Shaping a minibinder against an EthD domain protein

The target is an EthD domain-containing protein from Acuticoccus. Its binding site pairs a helix with a neighboring beta strand, and the binder has 82 residues.

Target sequence: MITRIGLFDGTIRPGREAAFYAYVWETMLPVWQAFPGLRELDVLTGDSPELGKAYPLVTSFRFDDRAALEAALASPERQTSLEKTRGLLEMFDGRVMHQVLAPLSRP

Starting binder: MIKIEVKPNEIEIRFNPKDLSPADRELLKKLNRFFAEAARKGRLPISFRVTRRKVGNRVAIRIRFSKRFDKELLRALRELLS

Here is the predicted structure of the unmutated complex.
């Protein structure tokens, strides 16, 4: 099982919070749900951070294996996601960081 | 035929992708617009998990929210689907 997280490191522009999250639901979610091989998608926001900082959006995409992840990243759905993300980032001051995670496996 | 089940913090949509009628597709569009509008009004819990399951030729998409829908939103959702 392979996970790819997206971490929105920054702030939503003042007055755009409702529009930002509506865009995620209306525009991003249909595209993300269509990723080939996607098993599970978490769409999360930060809550009660120990250091007083919360990420406005964290995403987690889960796939059966690395080949499934690579197929999704090469897909037309991924290209559409990149295009639609530009509209999301117009409401956001910061960057999106991605990390591929694998389970801590035993030998 | 599309089946939609609603719980206080969850919606599940079951269908055969090859059997979607134009009416089914319109219902899915109405549902998407309903949730998008709720999000614009700050009425929708932000955190959620989408799970996709395939059993034979049927697909089940479950969206589980971090909090319960408020009573008014849940009532409106059930009316939309009735």
């Amino acid at each position: 099982m392979i996970t790819r997280i997206g971490l929105f490191d920054g702030t939503i522009r003042p007055g755009r919070e409702a529009a930002f999250y509506a865009y995620v639901w209306e525009t991003m979610l249909p595209v993300w749900q269509a990723f080939p091989g996607l098993r599970e998608l978490d769409v999360l926001t930060g809550d009660s951070p120990e250091l007083g900082k919360a990420y406005p959006l964290v995403t987690s995409f889960r796939f059966d294996d690395r080949a499934a992840l690579e197929a999704a990243l090469a897909s037309p759905e991924r290209q559409t996601s990149l295009e639609k993300t530009r509209g999301l980032l117009e409401m956001f001051d910061g960057r999106v960081m991605h990390q591929v995670l694998a389970p801590l496996s035993r030998p | 035929m599309i089946k939609i089940e609603v719980k206080p913090n969850e919606i599940e949509i079951r269908f055969n992708p090859k059997d979607l009628s134009p009416a089914d597709r319109e219902l899915l569009k109405k549902l998407n617009r309903f949730f998008a509008e709720a999000a614009r009004k700050g009425r929708l819990p932000i955190s959620f998990r989408v799970t996709r399951r395939k059993v034979g030729n049927r697909v089940a998409i479950r969206i589980r929210f971090s909090k319960r829908f408020d009573k008014e939103l849940l009532r409106a959702l059930r009316e939309l689907l009735s």

The target helix presents Y21, A22, W25, E26, L29, P30 and Q33, while the strand offers backbone hydrogen bonds and the acidic E40 and D42. The binder meets them mainly with its first helix, its third strand and the loop between. All structures and outcomes here are computed predictions, not measurements. Each step mutates the current lead, initially the starting binder, and is judged against it.

1. Q: Binder F48, in the third strand, contacts target W25, L29 and V43, while fourth-strand I61 grazes target Q33. What do F48H and I61Q do? A: Predicted binding is about the same, and neither is kept. H48 retains target W25 and reaches T45, and Q61 hydrogen-bonds to Q33, so gains may offset losses.

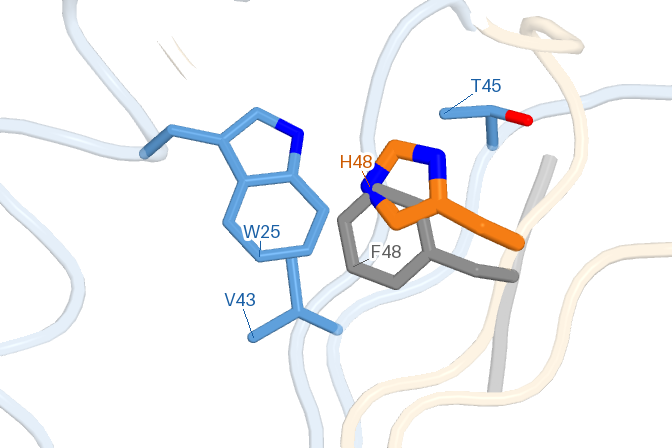
F48H near target W25, V43 and T45, with the old side chain gray, the new one orange and the target blue. Each close-up shows one of several predicted models, with close polar atoms joined by dashes; the text counts only contacts that most of the models share.

2. Q: Binder K29, in the first helix, has no steady target contact. Does K29R matter? A: The modelled interface improves greatly, giving a new lead. R29 makes no steady contact either, and although binder R33 now touches target E26, the contacts do not explain so large a gain.

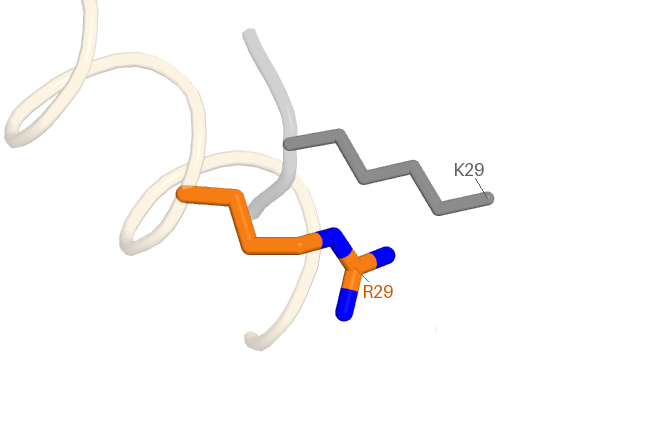
K29R, with no target residue close enough to draw.

3. Q: Binder A39, in the first helix, touches target A22. Third-strand V50 contacts target W25 and L29 and pairs with V43's backbone. How do A39V and V50L fare? A: The pair is computed to be favorable and carries forward. V39 adds target Y21, while L50 contacts L29 and Q33 and pairs with L41. Either larger side chain may fill space better.

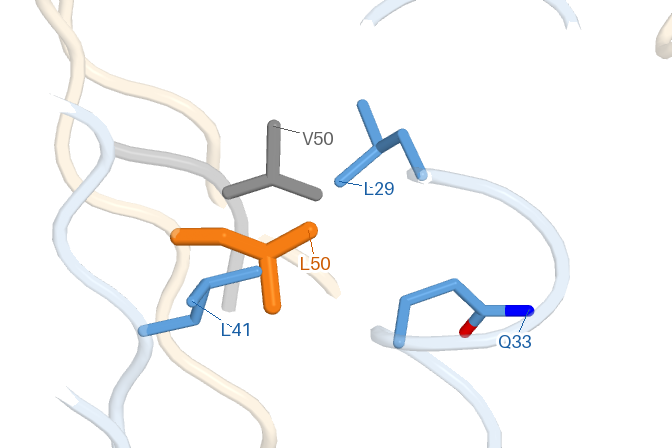
V50L beside target L29, Q33 and L41.

4. Q: In the first helix, binder N32 hydrogen-bonds to target W25 and E26's backbone, while F34 lacks steady contact. What about N32F and F34V? A: This is a better predicted binder and becomes the lead. F32 lies against target W25, L29 and P30, whereas V34 stays off the interface. Covering that nonpolar patch is the likelier cause, though the mutations are not tested separately.

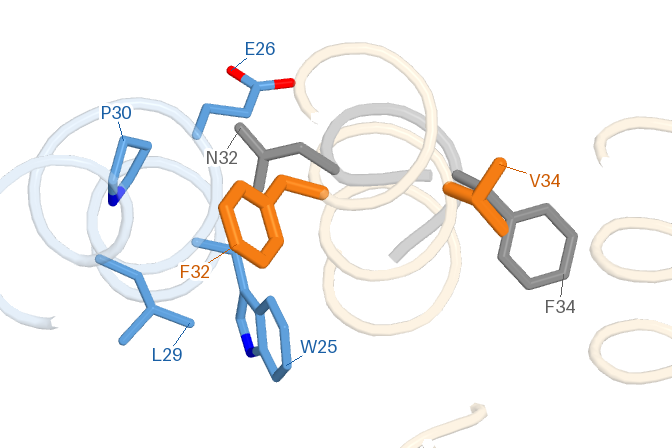
N32F and F34V, with target W25, E26, L29 and P30.

5. Q: Binder loop residue S47 touches target L44 and hydrogen-bonds to T45's backbone. Third-strand R52 bonds to the backbones of target Q33 and R39. What follows from S47G and R52E? A: The modelled interface deteriorates sharply, and both are dropped. G47 only brushes the target, and E52 keeps just the R39 pairing. Lost hydrogen bonds at either end of the strand could be responsible.

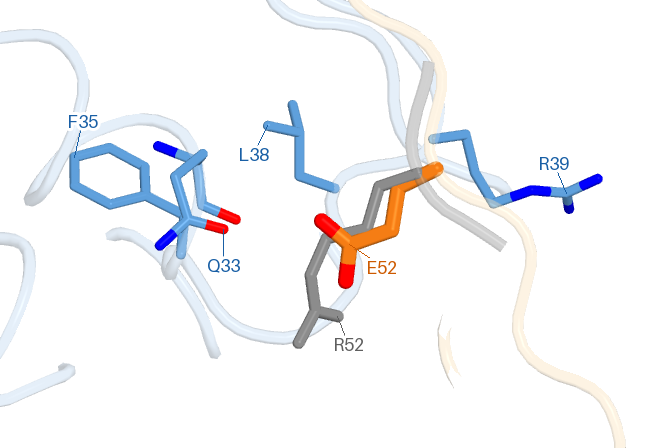
R52E near target Q33, F35, L38 and R39.

6. Q: Binder L44, in the loop, grazes target W25, S47 bonds to target T45, and L50 contacts target L29 and Q33. What happens with L44F, S47A and L50A? A: Predicted binding is much weaker, so the lead stands. F44 finds no steady partner, A47 loses the hydrogen bond, and A50 gives up its side-chain packing. Backbone pairing also shifts, suggesting a poorly seated strand.

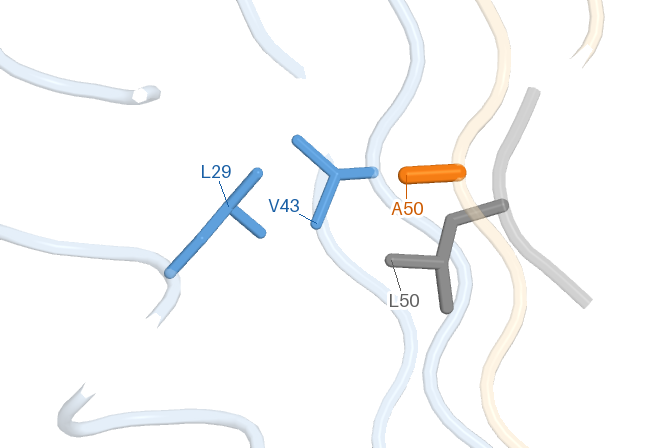
L50A with target L29 and V43.

7. Q: Binder F32 covers target W25, L29 and P30, and third-strand T51 touches target E40. How do F32S and T51D compare? A: They are expected to reduce affinity greatly and are discarded. Both new residues make only glancing contact. Serine probably leaves the nonpolar patch exposed, and aspartate may be repelled by E40.

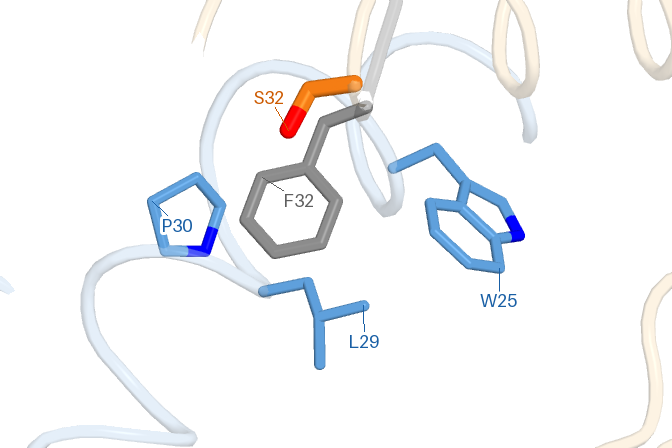
F32S with target W25, L29 and P30.

8. Q: Binder I46, in the loop, rests against target Y21 and T45, and F32 covers the patch around W25. What do F32N and I46R bring? A: The result is a far poorer predicted binder and is set aside. R46 keeps target Y21 and forms a salt bridge with E17, but N32 has no steady contact. The bridge apparently cannot make up for the lost nonpolar packing.

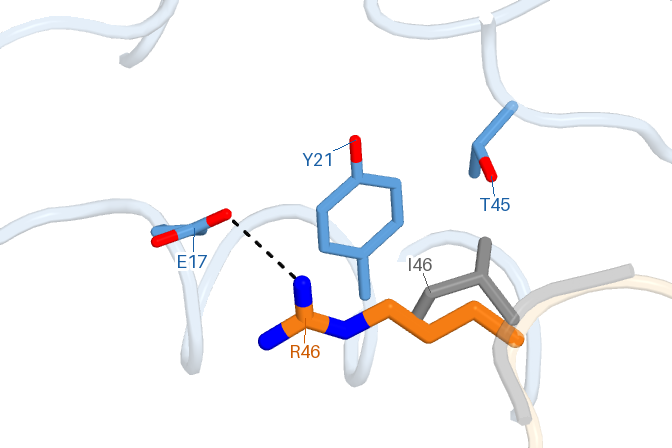
I46R near target E17, Y21 and T45.

9. Q: Binder L28 and L73, in the first and second helices, lack steady target contacts, while R52 bonds to the backbones of target Q33 and R39. What about L28K, R52K and L73V? A: The modelled interface improves, and all three enter the lead. K28 hydrogen-bonds to target Q33, K52 preserves arginine's bonds, and V73 stays clear. The added bond is a plausible, though unisolated, cause.

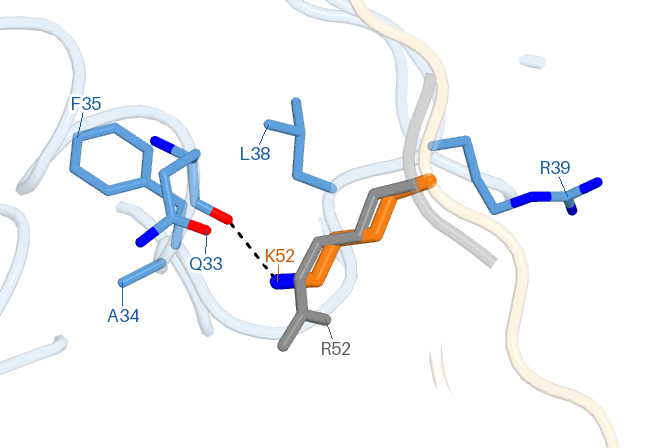
R52K beside target Q33, A34, F35, L38 and R39.

10. Q: Binder R40, in the first helix, touches target A22 and forms a salt bridge with E26. I46 contacts target Y21 and T45. Do R40H and I46V change things? A: Predicted binding is essentially unchanged, and the lead stays. V46 keeps the same partners, and H40 touches target A18. Binder R33 takes over the bridge to E26, which may compensate.

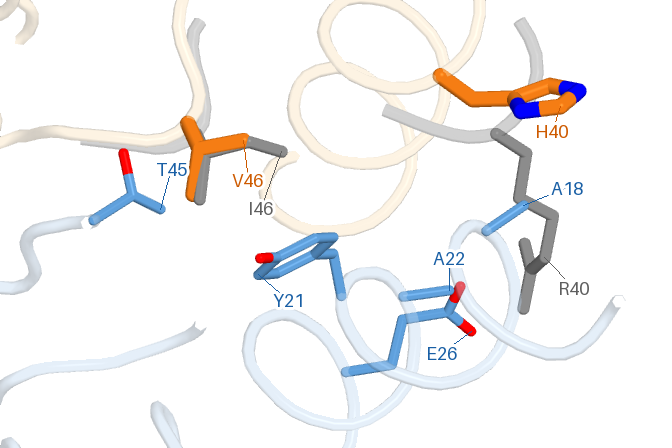
I46V and R40H, with target A18, Y21, A22, E26 and T45.

11. Q: Binder K28 bonds to target Q33, and F32 now spans target W25, L29, P30 and Q33. What is the effect of K28E and F32K? A: They are computed to be strongly unfavorable and are not kept. E28 loses the bond, and K32 touches only P30. Lysine seems a poor substitute for a broad ring, though either mutation could contribute.

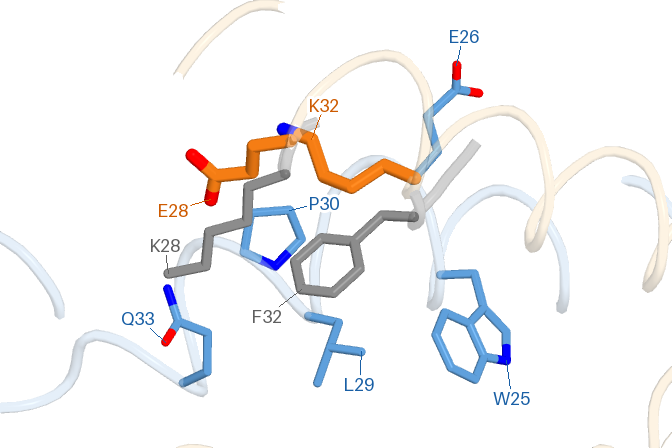
F32K and K28E, with target W25, E26, L29, P30 and Q33.

12. Q: Binder R49, in the third strand, forms salt bridges with target E40 and D42 but sits near the like-charged R62. What does R49Q do? A: Predicted binding is weaker, so arginine stays. Q49 touches target L44 and loses the bridges. Attraction to the acidic pair evidently outweighs any repulsion from R62.

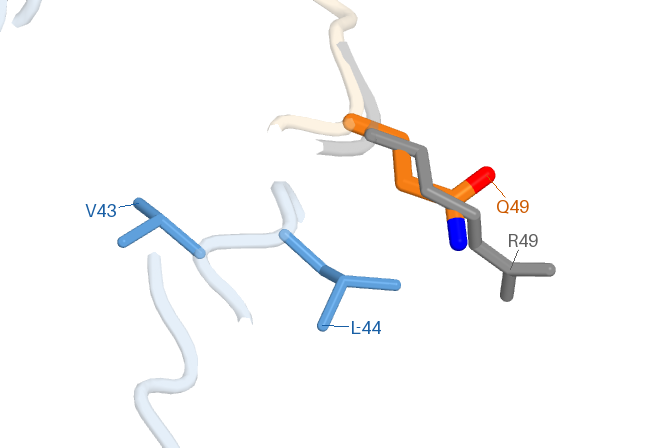
R49Q beside target V43 and L44.

13. Q: In the first helix, binder R33 touches target E26, and binder F35 touches target W25. How do R33Q and F35N fare? A: The modelled interface holds roughly level, and neither is adopted. The binder's new Q33 has no steady contact, while N35 still reaches W25. Neither original side chain appears essential.

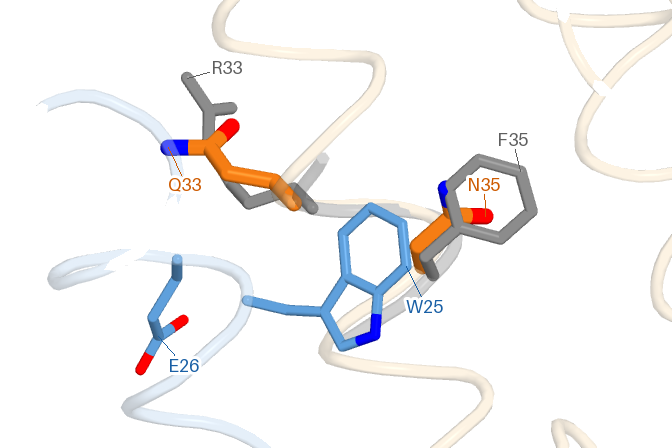
F35N and R33Q, with target W25 and E26.

14. Q: Binder A36, in the first helix, sits against target A22 and E26, R49 bridges to target E40 and D42, and I61 grazes target Q33. What about A36R, R49Q and I61Y? A: They are expected to reduce affinity markedly, so the lead remains. R36 gains a salt bridge to E26 and Y61 bonds to Q33, but Q49 loses its bridges and the binder shifts position. R49Q alone costs less, so the bulkier residues may add crowding.

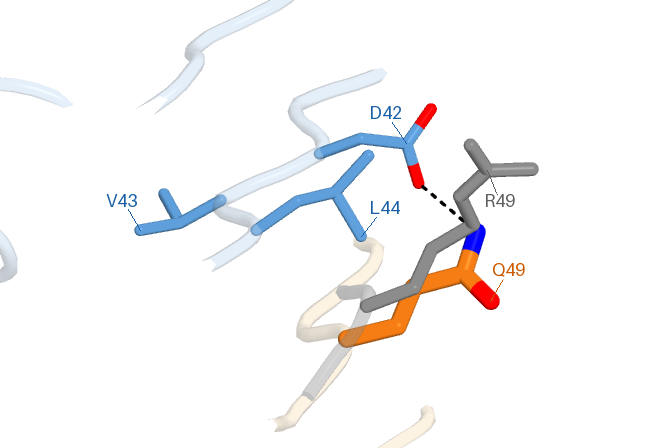
R49Q with target D42, V43 and L44.

15. Q: Binder F48 contacts target W25, L29 and V43, and L50 touches target L29, both also pairing with the target strand. What comes of F48R and L50I? A: The modelled interface deteriorates badly, and both are rejected. R48 only skims the target, I50 takes over phenylalanine's partners, and both positions lose their backbone pairing. Arginine's charge probably suits this nonpolar spot poorly.

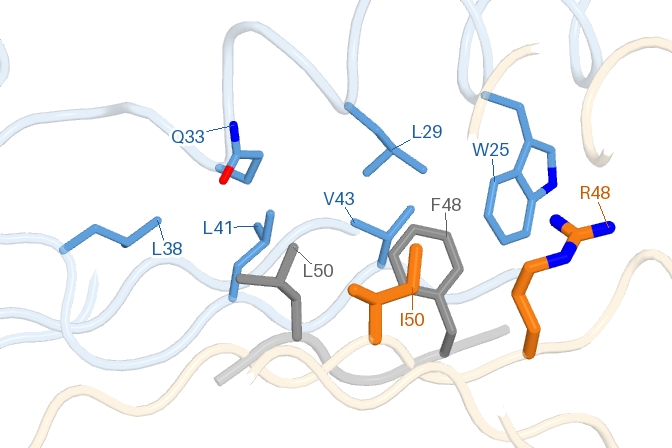
L50I and F48R, with target W25, L29, Q33, L38, L41 and V43.

16. Q: With binder F48 nestled among target W25, L29 and V43, what does F48K do alone? A: It gives a much poorer predicted binder and is dropped. K48 keeps the same partners and backbone pairing, so the contacts alone do not explain it. Burying a charge in place of a ring is the likely cost, consistent with histidine being tolerated in step 1.

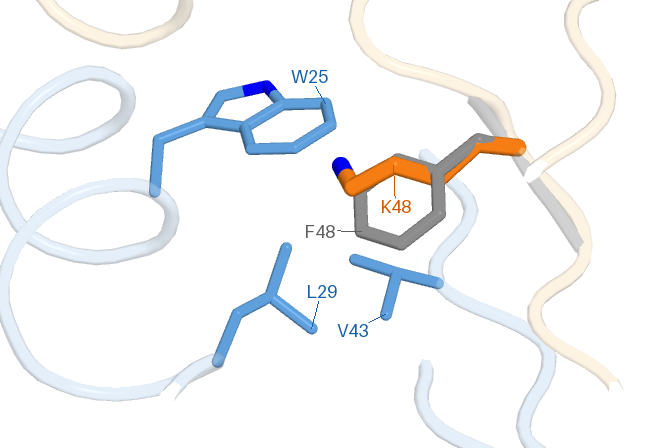
F48K among target W25, L29 and V43.

17. Q: Binder I46 lies against target Y21 and T45. Does I46L make a difference? A: Predicted binding stays about the same, and isoleucine remains. L46 keeps both partners, as valine does, suggesting that this spot accepts several aliphatic shapes.

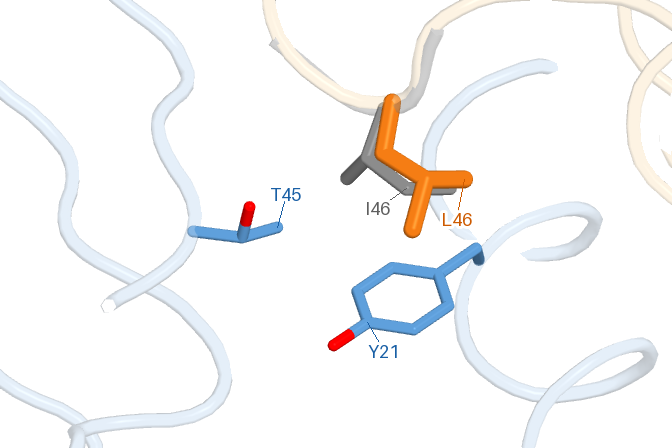
I46L beside target Y21 and T45.

The best design overall is the lead from step 9, a far better predicted binder than the start, with a confidently modelled interface. It carries L28K, K29R, N32F, F34V, A39V, V50L, R52K and L73V.

Final binder: MIKIEVKPNEIEIRFNPKDLSPADRELKRKLFRVFAEAVRKGRLPISFRLTKRKVGNRVAIRIRFSKRFDKEVLRALRELLS

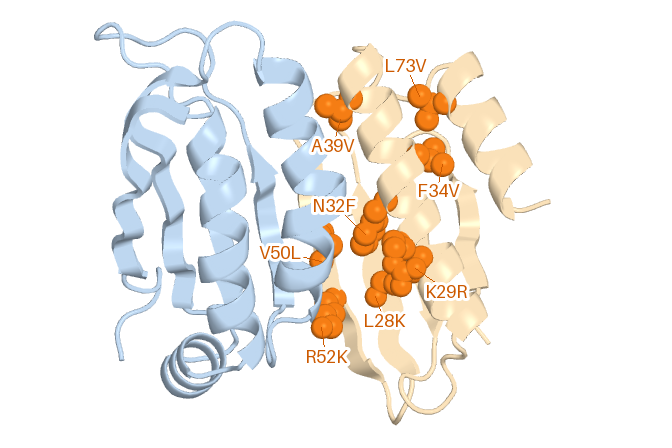
The final complex, with the target pale blue, the binder pale orange and side chains that differ from the start as orange spheres.

What does this target want? The predictions favor aromatic rings at binder positions 32 and 48, covering the nonpolar surface around target W25 and L29, supported by aliphatic residues at 39, 46 and 50. They favor a binder strand paired with target R39, L41 and V43, with serine at 47 and lysine or arginine at 52 hydrogen-bonding at its ends. Arginine at 49 suits target E40 and D42, and lysine at 28 can reach target Q33. Arginine at 29 is strongly favored for reasons the contacts leave open.

Binder positions 33, 35 and 40 look more forgiving. The predictions argue against lysine or arginine at 48 and against glutamine at 49. With less certainty, because these mutations come in groups, they also disfavor polar residues at 32, shrinking 47 or 50, acids at 28, 51 or 52, and extra bulk at 36 or 61.